Q: The target is a MepB family protein from Aquimarina: MCILTISDPTVLWLKEQVYDSCGFELTAYQEEEESSAYCAARFKLNGKTTIFRKAKITPKKTGQFVTVWKRNEKGVTVPFQETDQIDLVVIFVASGHQKGTFIFPGRILIEKKIISSAHIEGKRGIRVYPPWDAPKSKQAIQTQKWQCLYFVSLDSLLTTEIEQLKKKYK

The starting nanobody, numbered sequentially along its chain, is: QVQLQESGGGLVQAGGSLRLSCAVSGITFDPELMYWYRQAPGKQRELVAIIAFDGPPNYADSAKGRFTISRDNTKNTVYLQMDNLKPEDTAVYYCNADDDNHDYWGQGTQVTVSS

Predicted starting complex, target first:
């Protein structure tokens, strides 16, 4: 049997074209049914617990939408929790010929109130704004600014993009 | 100004049905996520159902098979069809929406299921 079976084409592409080139080991791959419309998966990348999603373009709004939830023991969708000890949330975005990933450390998403902490419930879905989008509202512009600190383009897979990925996954 | 207004609550006998509606008013409103929550007396608010703009609905285990969430995008309205109602479904039901990273809540509608 194969050592690693990746059923999602986007995660497979990332492994073969990006992670392998960076020398990153992808293990413990699992699909997550509760967000399957967003290619939900979980895996370890160099031992880091990684939540994966592929965002969707919505026709009427700038940016892309993605769900970031799990199921609790009662079968109810809830935001991820600080106690889930998520190291990274990777969100793949694409539009036409442009593509890339947001690589969010779990600590940043706790700070931004997306992952729940003891006193603040997180979110079940968020909108992300890759650098090629031009949001209009003050809130969306500010959101894009902080999100893009964690963005890496994957359009060309040049040596510089590979080095940026290595830094963001450290 | 976005406002959510629930309707369709009331008193119903066990085994009966109700259909809740949540109408959204505002110039432009296209929520990514719409929810029904409920809160029974003395209990914490709990999720009942969620529907994304383009995905299949998700249900709490207590609602599966009995409740159906749906949305009418032309009216910006979400519905909760509740069938085979039980006394433990008695609660205030709240509509909630996520739109462009903003969170909006309705005032709630009372559902009372008599035994």
């Amino acid at each position: 049997m194969c050592i690693l079976t990746i059923s999602d084409p986007t995660v497979l592409w990332l492994k073969e074209q990006v992670y392998d080139s960076c020398g990153f080991e992808l293990t413990a791959y699992q699909e997550e049914e509760e967000s399957s419309a967003y290619c939900a998966a979980r895996f370890k990348l160099n031992g880091k617990t990684t939540i994966f999603r592929k965002a969707k373009i919505t026709p009427k709004k700038t940016g892309q939408f993605v769900t970031v939830w799990k199921r609790n023991e009662k079968g109810v969708t809830v935001p991820f929790q600080e106690t889930d000890q998520i190291d990274l949330v990777v969100i793949f975005v694409a539009s036409g010929h442009q593509k890339g990933t947001f690589i969010f450390p779990g600590r940043i998403l706790i700070e931004k109130k997306i992952i729940s902490s003891a006193h603040i419930e997180g979110k079940r879905g968020i909108r992300v704004y890759p650098p090629w989008d031009a949001p209009k509202s003050k809130q969306a512009i500010q959101t894009q600014k902080w999100q893009c600190l964690y963005f890496v383009s994957l359009d060309s897979l040049l040596t510089t993009e590979i080095e940026q990925l290595k830094k963001k996954y450290k | 100004q976005v406002q959510l207004q629930e309707s369709g609550g009331g008193l119903v006998q066990a085994g009966g049905s109700l259909r809740l509606s949540c109408a959204v008013s505002g110039i432009t409103f296209d929520p990514e996520l719409m929810y029904w929550y409920r809160q029974a007396p003395g209990k914490q608010r709990e999720l009942v159902a969620i529907i994304a703009f383009d995905g299949p609905p998700n249900y709490a285990d207590s609602a599966k098979g009995r409740f159906t969430i749906s949305r009418d995008n032309t009216k910006n309205t979400v519905y909760l069809q509740m069938d085979n109602l039980k006394p433990e479904d008695t609660a205030v039901y709240y509509c909630n929406a996520d739109d462009d990273n903003h969170d909006y809540w309705g005032q709630g509608t009372q559902v009372t299921v008599s035994s």

A: All structures and binding outcomes here are computed predictions, not experimental measurements.

Q: How does the first mutant, D30E/P31T, fare?

A: It is predicted to bind about as well as the starting design, which remains the current lead. Binder Asp30 rests against target Lys60 and makes a backbone hydrogen bond to Lys61, whereas Glu30 forms a salt bridge with Lys60. The new Thr31 meets target Thr58. Elsewhere, binder Asp100 loses its salt bridge to target Arg127, so gains and losses may cancel.

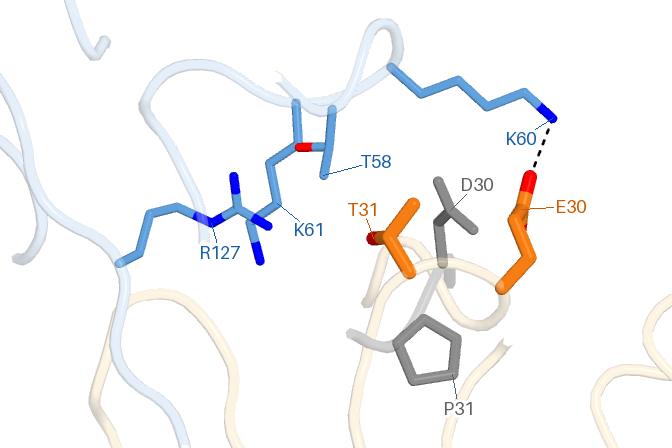
D30E/P31T, with old side chains in gray, new ones in orange, and target Thr58, Lys60, Lys61 and Arg127 in blue. These views use one predicted model apiece and draw its polar contacts as dashes; the text counts only contacts that most of the models share.

Q: What about F53Q/D100S?

A: This mutant is a poorer predicted binder. In CDR2, Phe53 lies against target Thr58 and Phe65, but polar Gln53 finds no lasting partner. In CDR3, Ser100 gives up the aspartate's salt bridge to target Arg127 and hydrogen bond to Tyr129. The nanobody also shifts position, and either substitution could be responsible.

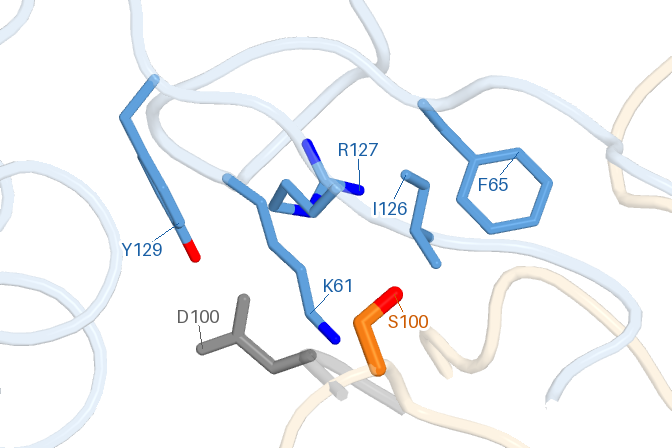
D100S, shown with target Ile126, Arg127 and Tyr129.

Q: What happens with D99E/D100K?

A: It is predicted to bind worse. Binder Glu99 preserves the salt bridge to target Lys61, but Lys100 holds neither target Arg127 nor Tyr129. Placing a positive charge near an arginine seems the likelier cause, though the two substitutions are not separated.

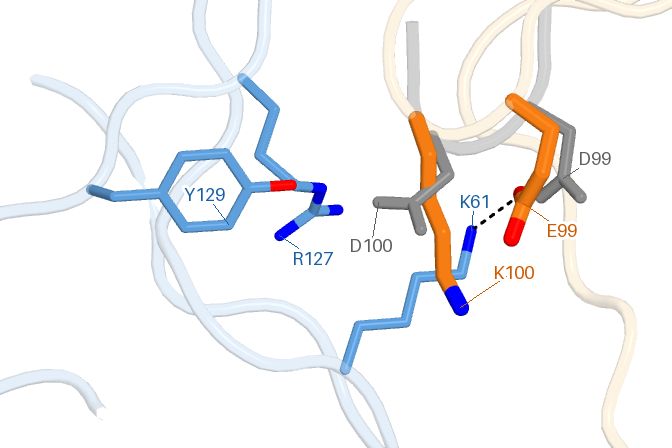
D99E/D100K beside target Lys61, Arg127 and Tyr129.

Q: And D30Y/D54L?

A: The result is a poorer predicted binder. Binder Tyr30 only grazes target Lys61, without the aspartate's backbone hydrogen bond or its contact with Lys60. Binder Leu54 still reaches target Lys56 but cannot form the salt bridge that Asp54 makes. Removing two acids probably suits this lysine-rich surface badly.

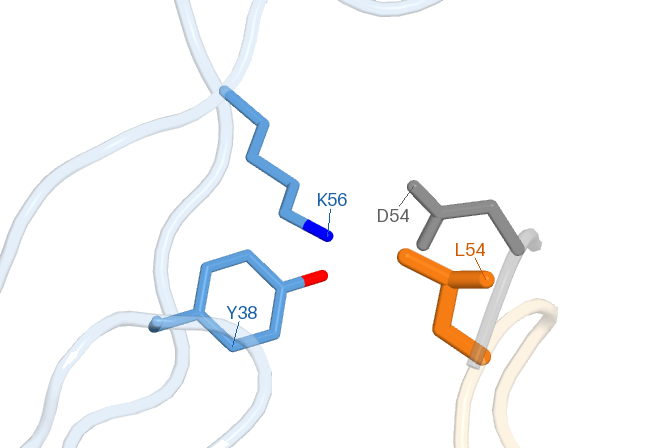
D54L with target Tyr38 and Lys56.

Q: How does F29D/E32D compare?

A: It is predicted to bind better and becomes the current lead. In CDR1, Phe29 has no stable contact, while Asp29 settles against target Lys61. The shorter Asp32 keeps the glutamate's salt bridges to target Lys61 and Arg127 and its contact with Phe65. Extra negative charge near the lysine may help, but neither substitution can be credited alone.

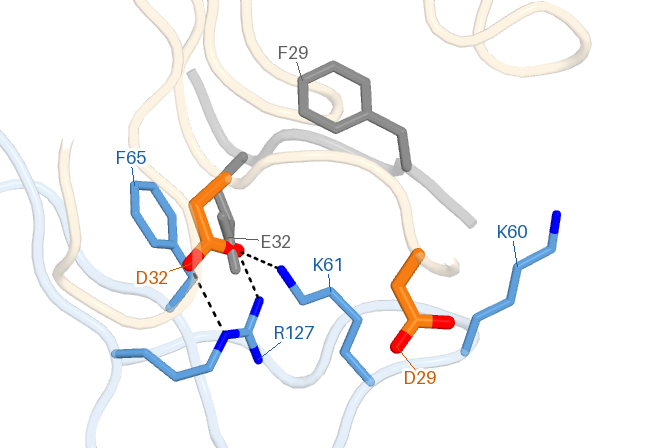
F29D/E32D among target Lys60, Lys61, Phe65 and Arg127.

Q: What does A52E/F53I/D100T/H102F do on that background?

A: It gives a better predicted binder, and all four substitutions carry forward. Binder Ala52 hardly reaches target Phe65, whereas Glu52 lies against that ring and hydrogen-bonds to target Tyr38. Binder Ile53 keeps the contact with target Thr58 but loses Pro59.

In CDR3, Thr100 trades the aspartate's salt bridges and its bond to target Tyr129 for a hydrogen bond to the Arg127 backbone. Binder Phe102 loses the histidine's bond to target Gln139. The gains at position 52 may outweigh these losses, although that is only an inference.

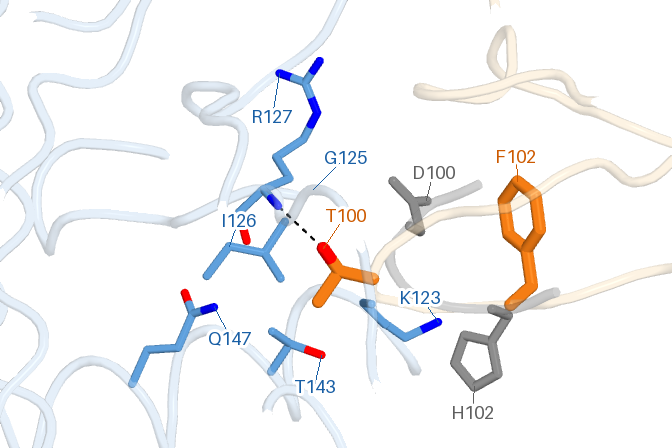
D100T/H102F, with the old binder overlaid on the new pose, near target Lys123, Ile126, Arg127 and Thr143.

Q: What comes of D29K/D30F/I53V/D54T?

A: This one is predicted to bind far worse. In the current lead, binder Asp29 and Asp30 engage target Lys61, while Ile53 and Asp54 sit against target Thr58. The mutant cannot be placed reliably, so its contacts are unknown. Removing three acids and adding a lysine plausibly spoils the charge match with this basic loop.

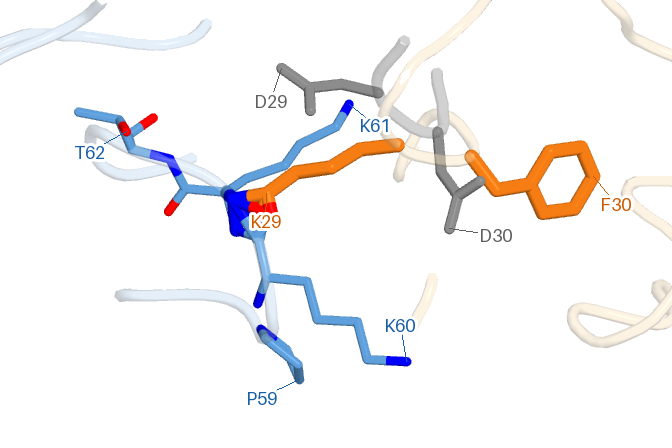
D29K/D30F with target Pro59, Lys60, Lys61 and Thr62.

Q: And the pair D29H/E52G?

A: It is a far poorer predicted binder. Binder His29 stays against target Lys61 and adds a hydrogen bond to the Lys60 backbone. Binder Gly52, having no side chain, loses target Tyr38 and Phe65. New contacts elsewhere apparently do not make up for losing that glutamate, the charge at position 29, or both.

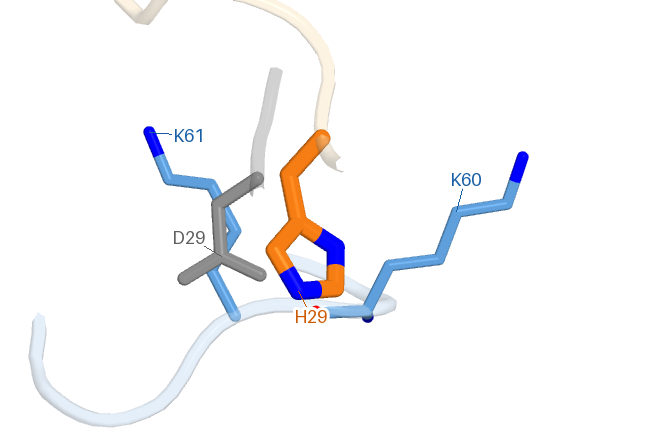
D29H next to target Lys60 and Lys61.

Q: How does P31V/D32E/I50L/D98E turn out?

A: It is predicted to bind much worse. Binder Glu32 retains both salt bridges, Leu50 sits more closely against target Trp69 and Thr77, and Val31 loses only a faint contact. Binder Glu98, however, lacks the salt bridge that Asp98 makes to target Lys123. Binder Asp30 also loses its bond to target Lys61, and Glu52 leaves target Phe65. With charge unchanged, altered geometry is a reasonable suspect.

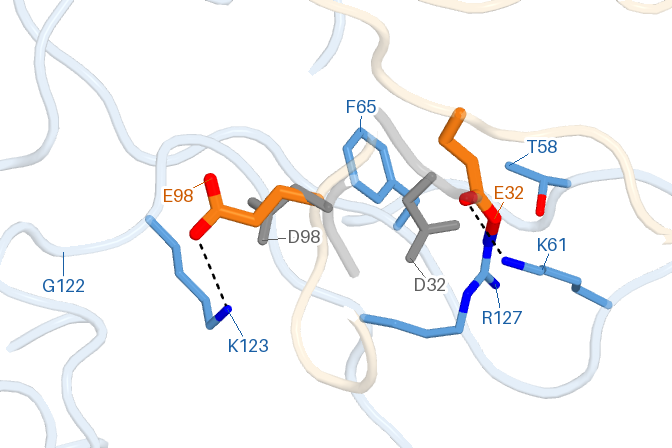
D32E/D98E with target Lys61, Phe65, Lys123 and Arg127.

Q: What about D29E/E52D?

A: That makes a poorer predicted binder. Binder Glu29 contacts target Lys61 much as the aspartate does. Binder Asp52 still touches target Phe65 but loses the hydrogen bond to Tyr38, suggesting that the longer glutamate reaches the tyrosine more readily.

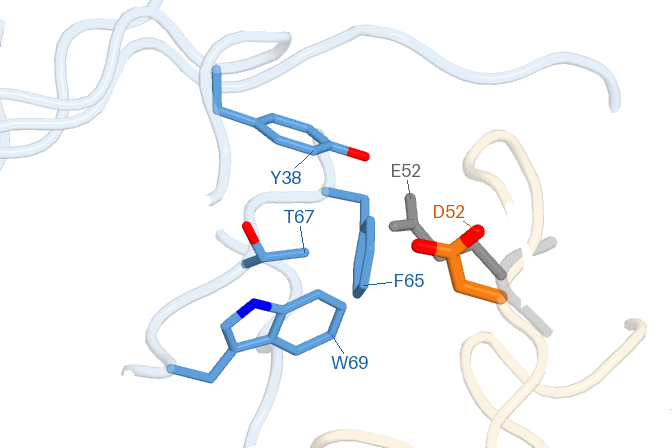
E52D among target Tyr38, Phe65, Thr67 and Trp69.

Q: What is the outcome for D30P/N58D?

A: The mutant is predicted to bind better and takes over as the current lead. Binder Pro30 preserves the backbone hydrogen bond to target Lys61, and its ring may steady CDR1. At binder position 58, aspartate turns the asparagine's hydrogen bond with target Arg71 into a salt bridge, adding charge attraction with little change in shape. Either or both could contribute.

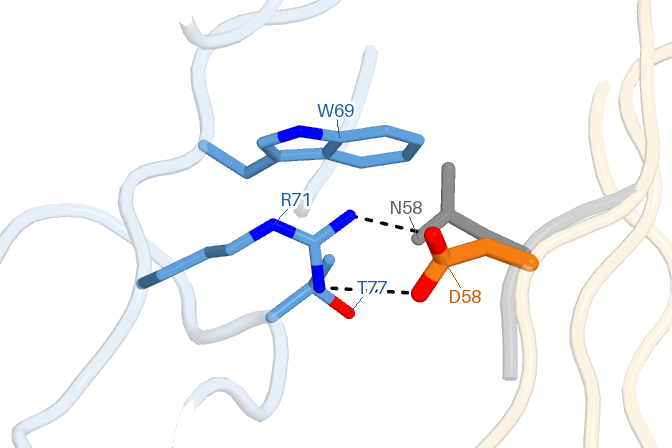
N58D beside target Trp69, Arg71 and Thr77.

Q: How does D29N/D58L do from there?

A: It is predicted to bind worse. Binder Asn29 remains against target Lys61, though without a charge. Binder Leu58 exchanges the salt bridge to target Arg71 for contact with Trp69. That hydrophobic contact seems not to repay the loss of two acids near basic residues.

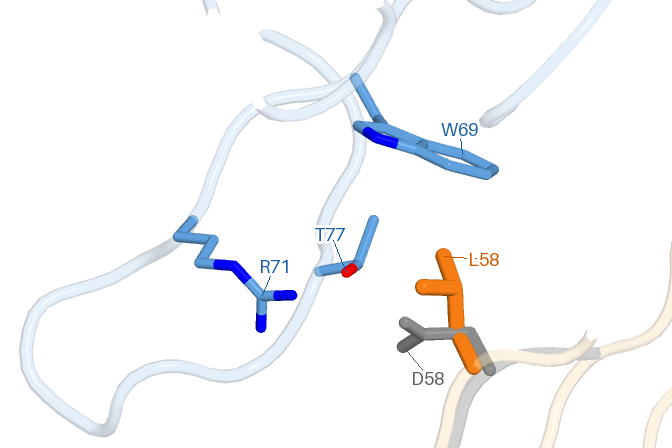
D58L beside target Trp69, Arg71 and Thr77.

Q: And D32F/Y35M/I53Y/D54E?

A: This is a much poorer predicted binder. Binder Phe32 touches target Thr58 and Phe65 but forfeits the salt bridges to Lys61 and Arg127. Binder Met35 only brushes target Arg124, where the tyrosine fits closely. Binder residues 53 and 54 both leave target Thr58 for Pro59, the latter only faintly. The lost salt bridges probably matter, but the blame cannot be divided.

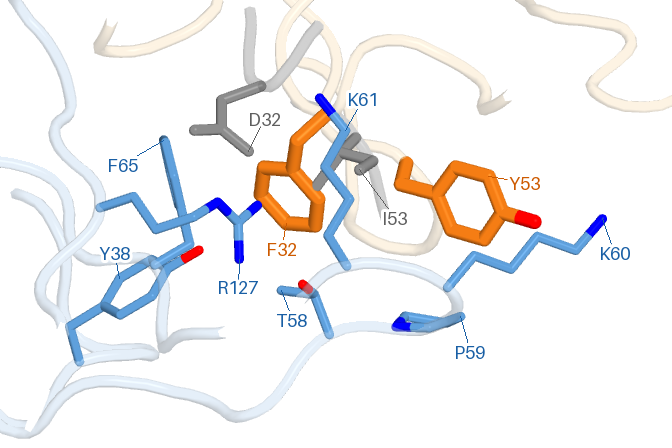
D32F/I53Y with target Thr58, Pro59, Lys61, Phe65 and Arg127.

Q: What does D32S/Y35W give?

A: The prediction is that it binds far worse. Binder Ser32 keeps the contact with target Phe65 and hydrogen-bonds to Arg127, but both salt bridges disappear. The bulkier Trp35 loses target Arg124, and binder Asn101 loses its bonds to target Tyr129 and Thr143. Like the previous mutant, this one changes positions 32 and 35 together, so either could be decisive.

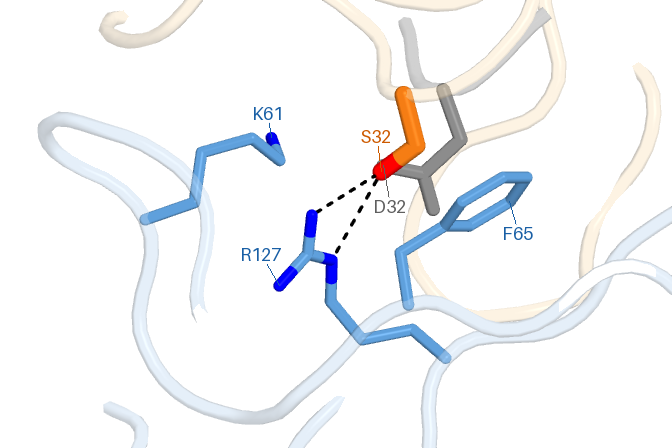
D32S near target Lys61, Phe65 and Arg127.

Q: How about E52D/N101D?

A: It is a far poorer predicted binder. Binder Asp52 keeps the hydrogen bond to target Tyr38 this time, though it no longer nestles against that residue. Binder Asp101 retains target Gln139 and Thr143 but loses the bond to Tyr129. Unlike asparagine, a charged aspartate side chain cannot donate a hydrogen bond, yet these modest contact changes do not fully explain so large a drop.

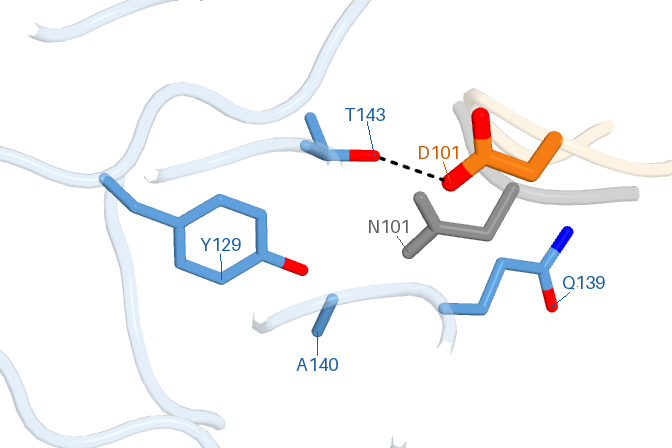
N101D with target Tyr129, Gln139, Ala140 and Thr143.

Q: What happens with P31F/T100D?

A: Predicted binding is essentially unchanged, so the current lead stays. Binder Phe31, like the proline, merely skims target Lys61. Binder Asp100 leaves the backbone of target Arg127 and bonds to Gln139 and Thr143. Meanwhile, binder Asp99 loses its salt bridge to target Lys61 and binder Asn101 loses its hydrogen bonds, which may offset the gains.

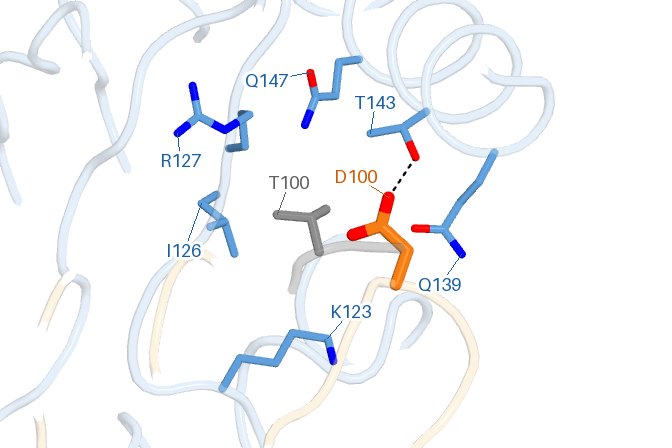
T100D with target Arg127, Gln139, Thr143 and Gln147.

Q: Which design is best overall?

A: The one carrying F29D/D30P/E32D/A52E/F53I/N58D/D100T/H102F. It is predicted to bind far better than the start, and its interface is modelled with confidence. Its sequence is: QVQLQESGGGLVQAGGSLRLSCAVSGITDPPDLMYWYRQAPGKQRELVAIIEIDGPPDYADSAKGRFTISRDNTKNTVYLQMDNLKPEDTAVYYCNADDTNFDYWGQGTQVTVSS

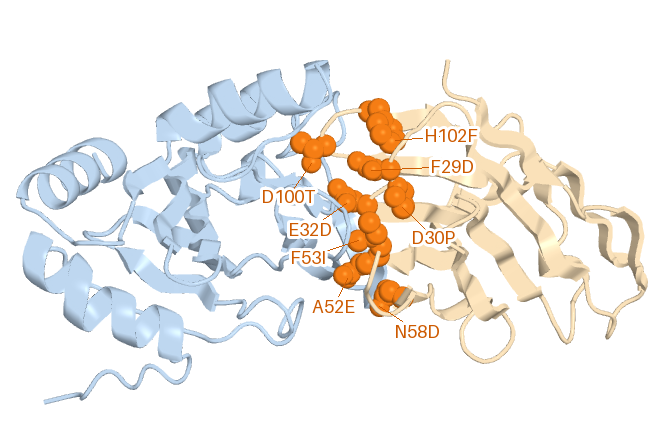
The final complex, with the target in pale blue, the binder in pale orange and side chains that differ from the start as orange spheres.

Q: What does this target want from a binder?

A: The predictions favor well-placed acids facing its lysines and arginines. Binder Asp32 bridges target Lys61 and Arg127, Asp58 pairs with target Arg71, Asp98 with target Lys123, and Asp99 with target Lys61, which binder Asp29 also touches. Length appears to count too: the favored combinations have aspartate at 32 and 98, but glutamate at 52, against target Tyr38 and Phe65.

Uncharged residues complete the modelled interface. Binder Leu33, Tyr35 and framework Tyr37 gather around target Arg124, while hydrophobic Leu47, Ile50 and Ile53 meet target Val76, Trp69 and Thr58, respectively. In CDR3, small polar Thr100 and Asn101 supply hydrogen bonds. Binder positions 30, 31 and 100 tolerate some variety.

The predictions disfavor adding lysines near this basic surface, replacing the paired acids at 32 and 58 with neutral residues, shortening Glu52, or exchanging Tyr35. Because every mutant combines substitutions, each of these preferences remains an inference.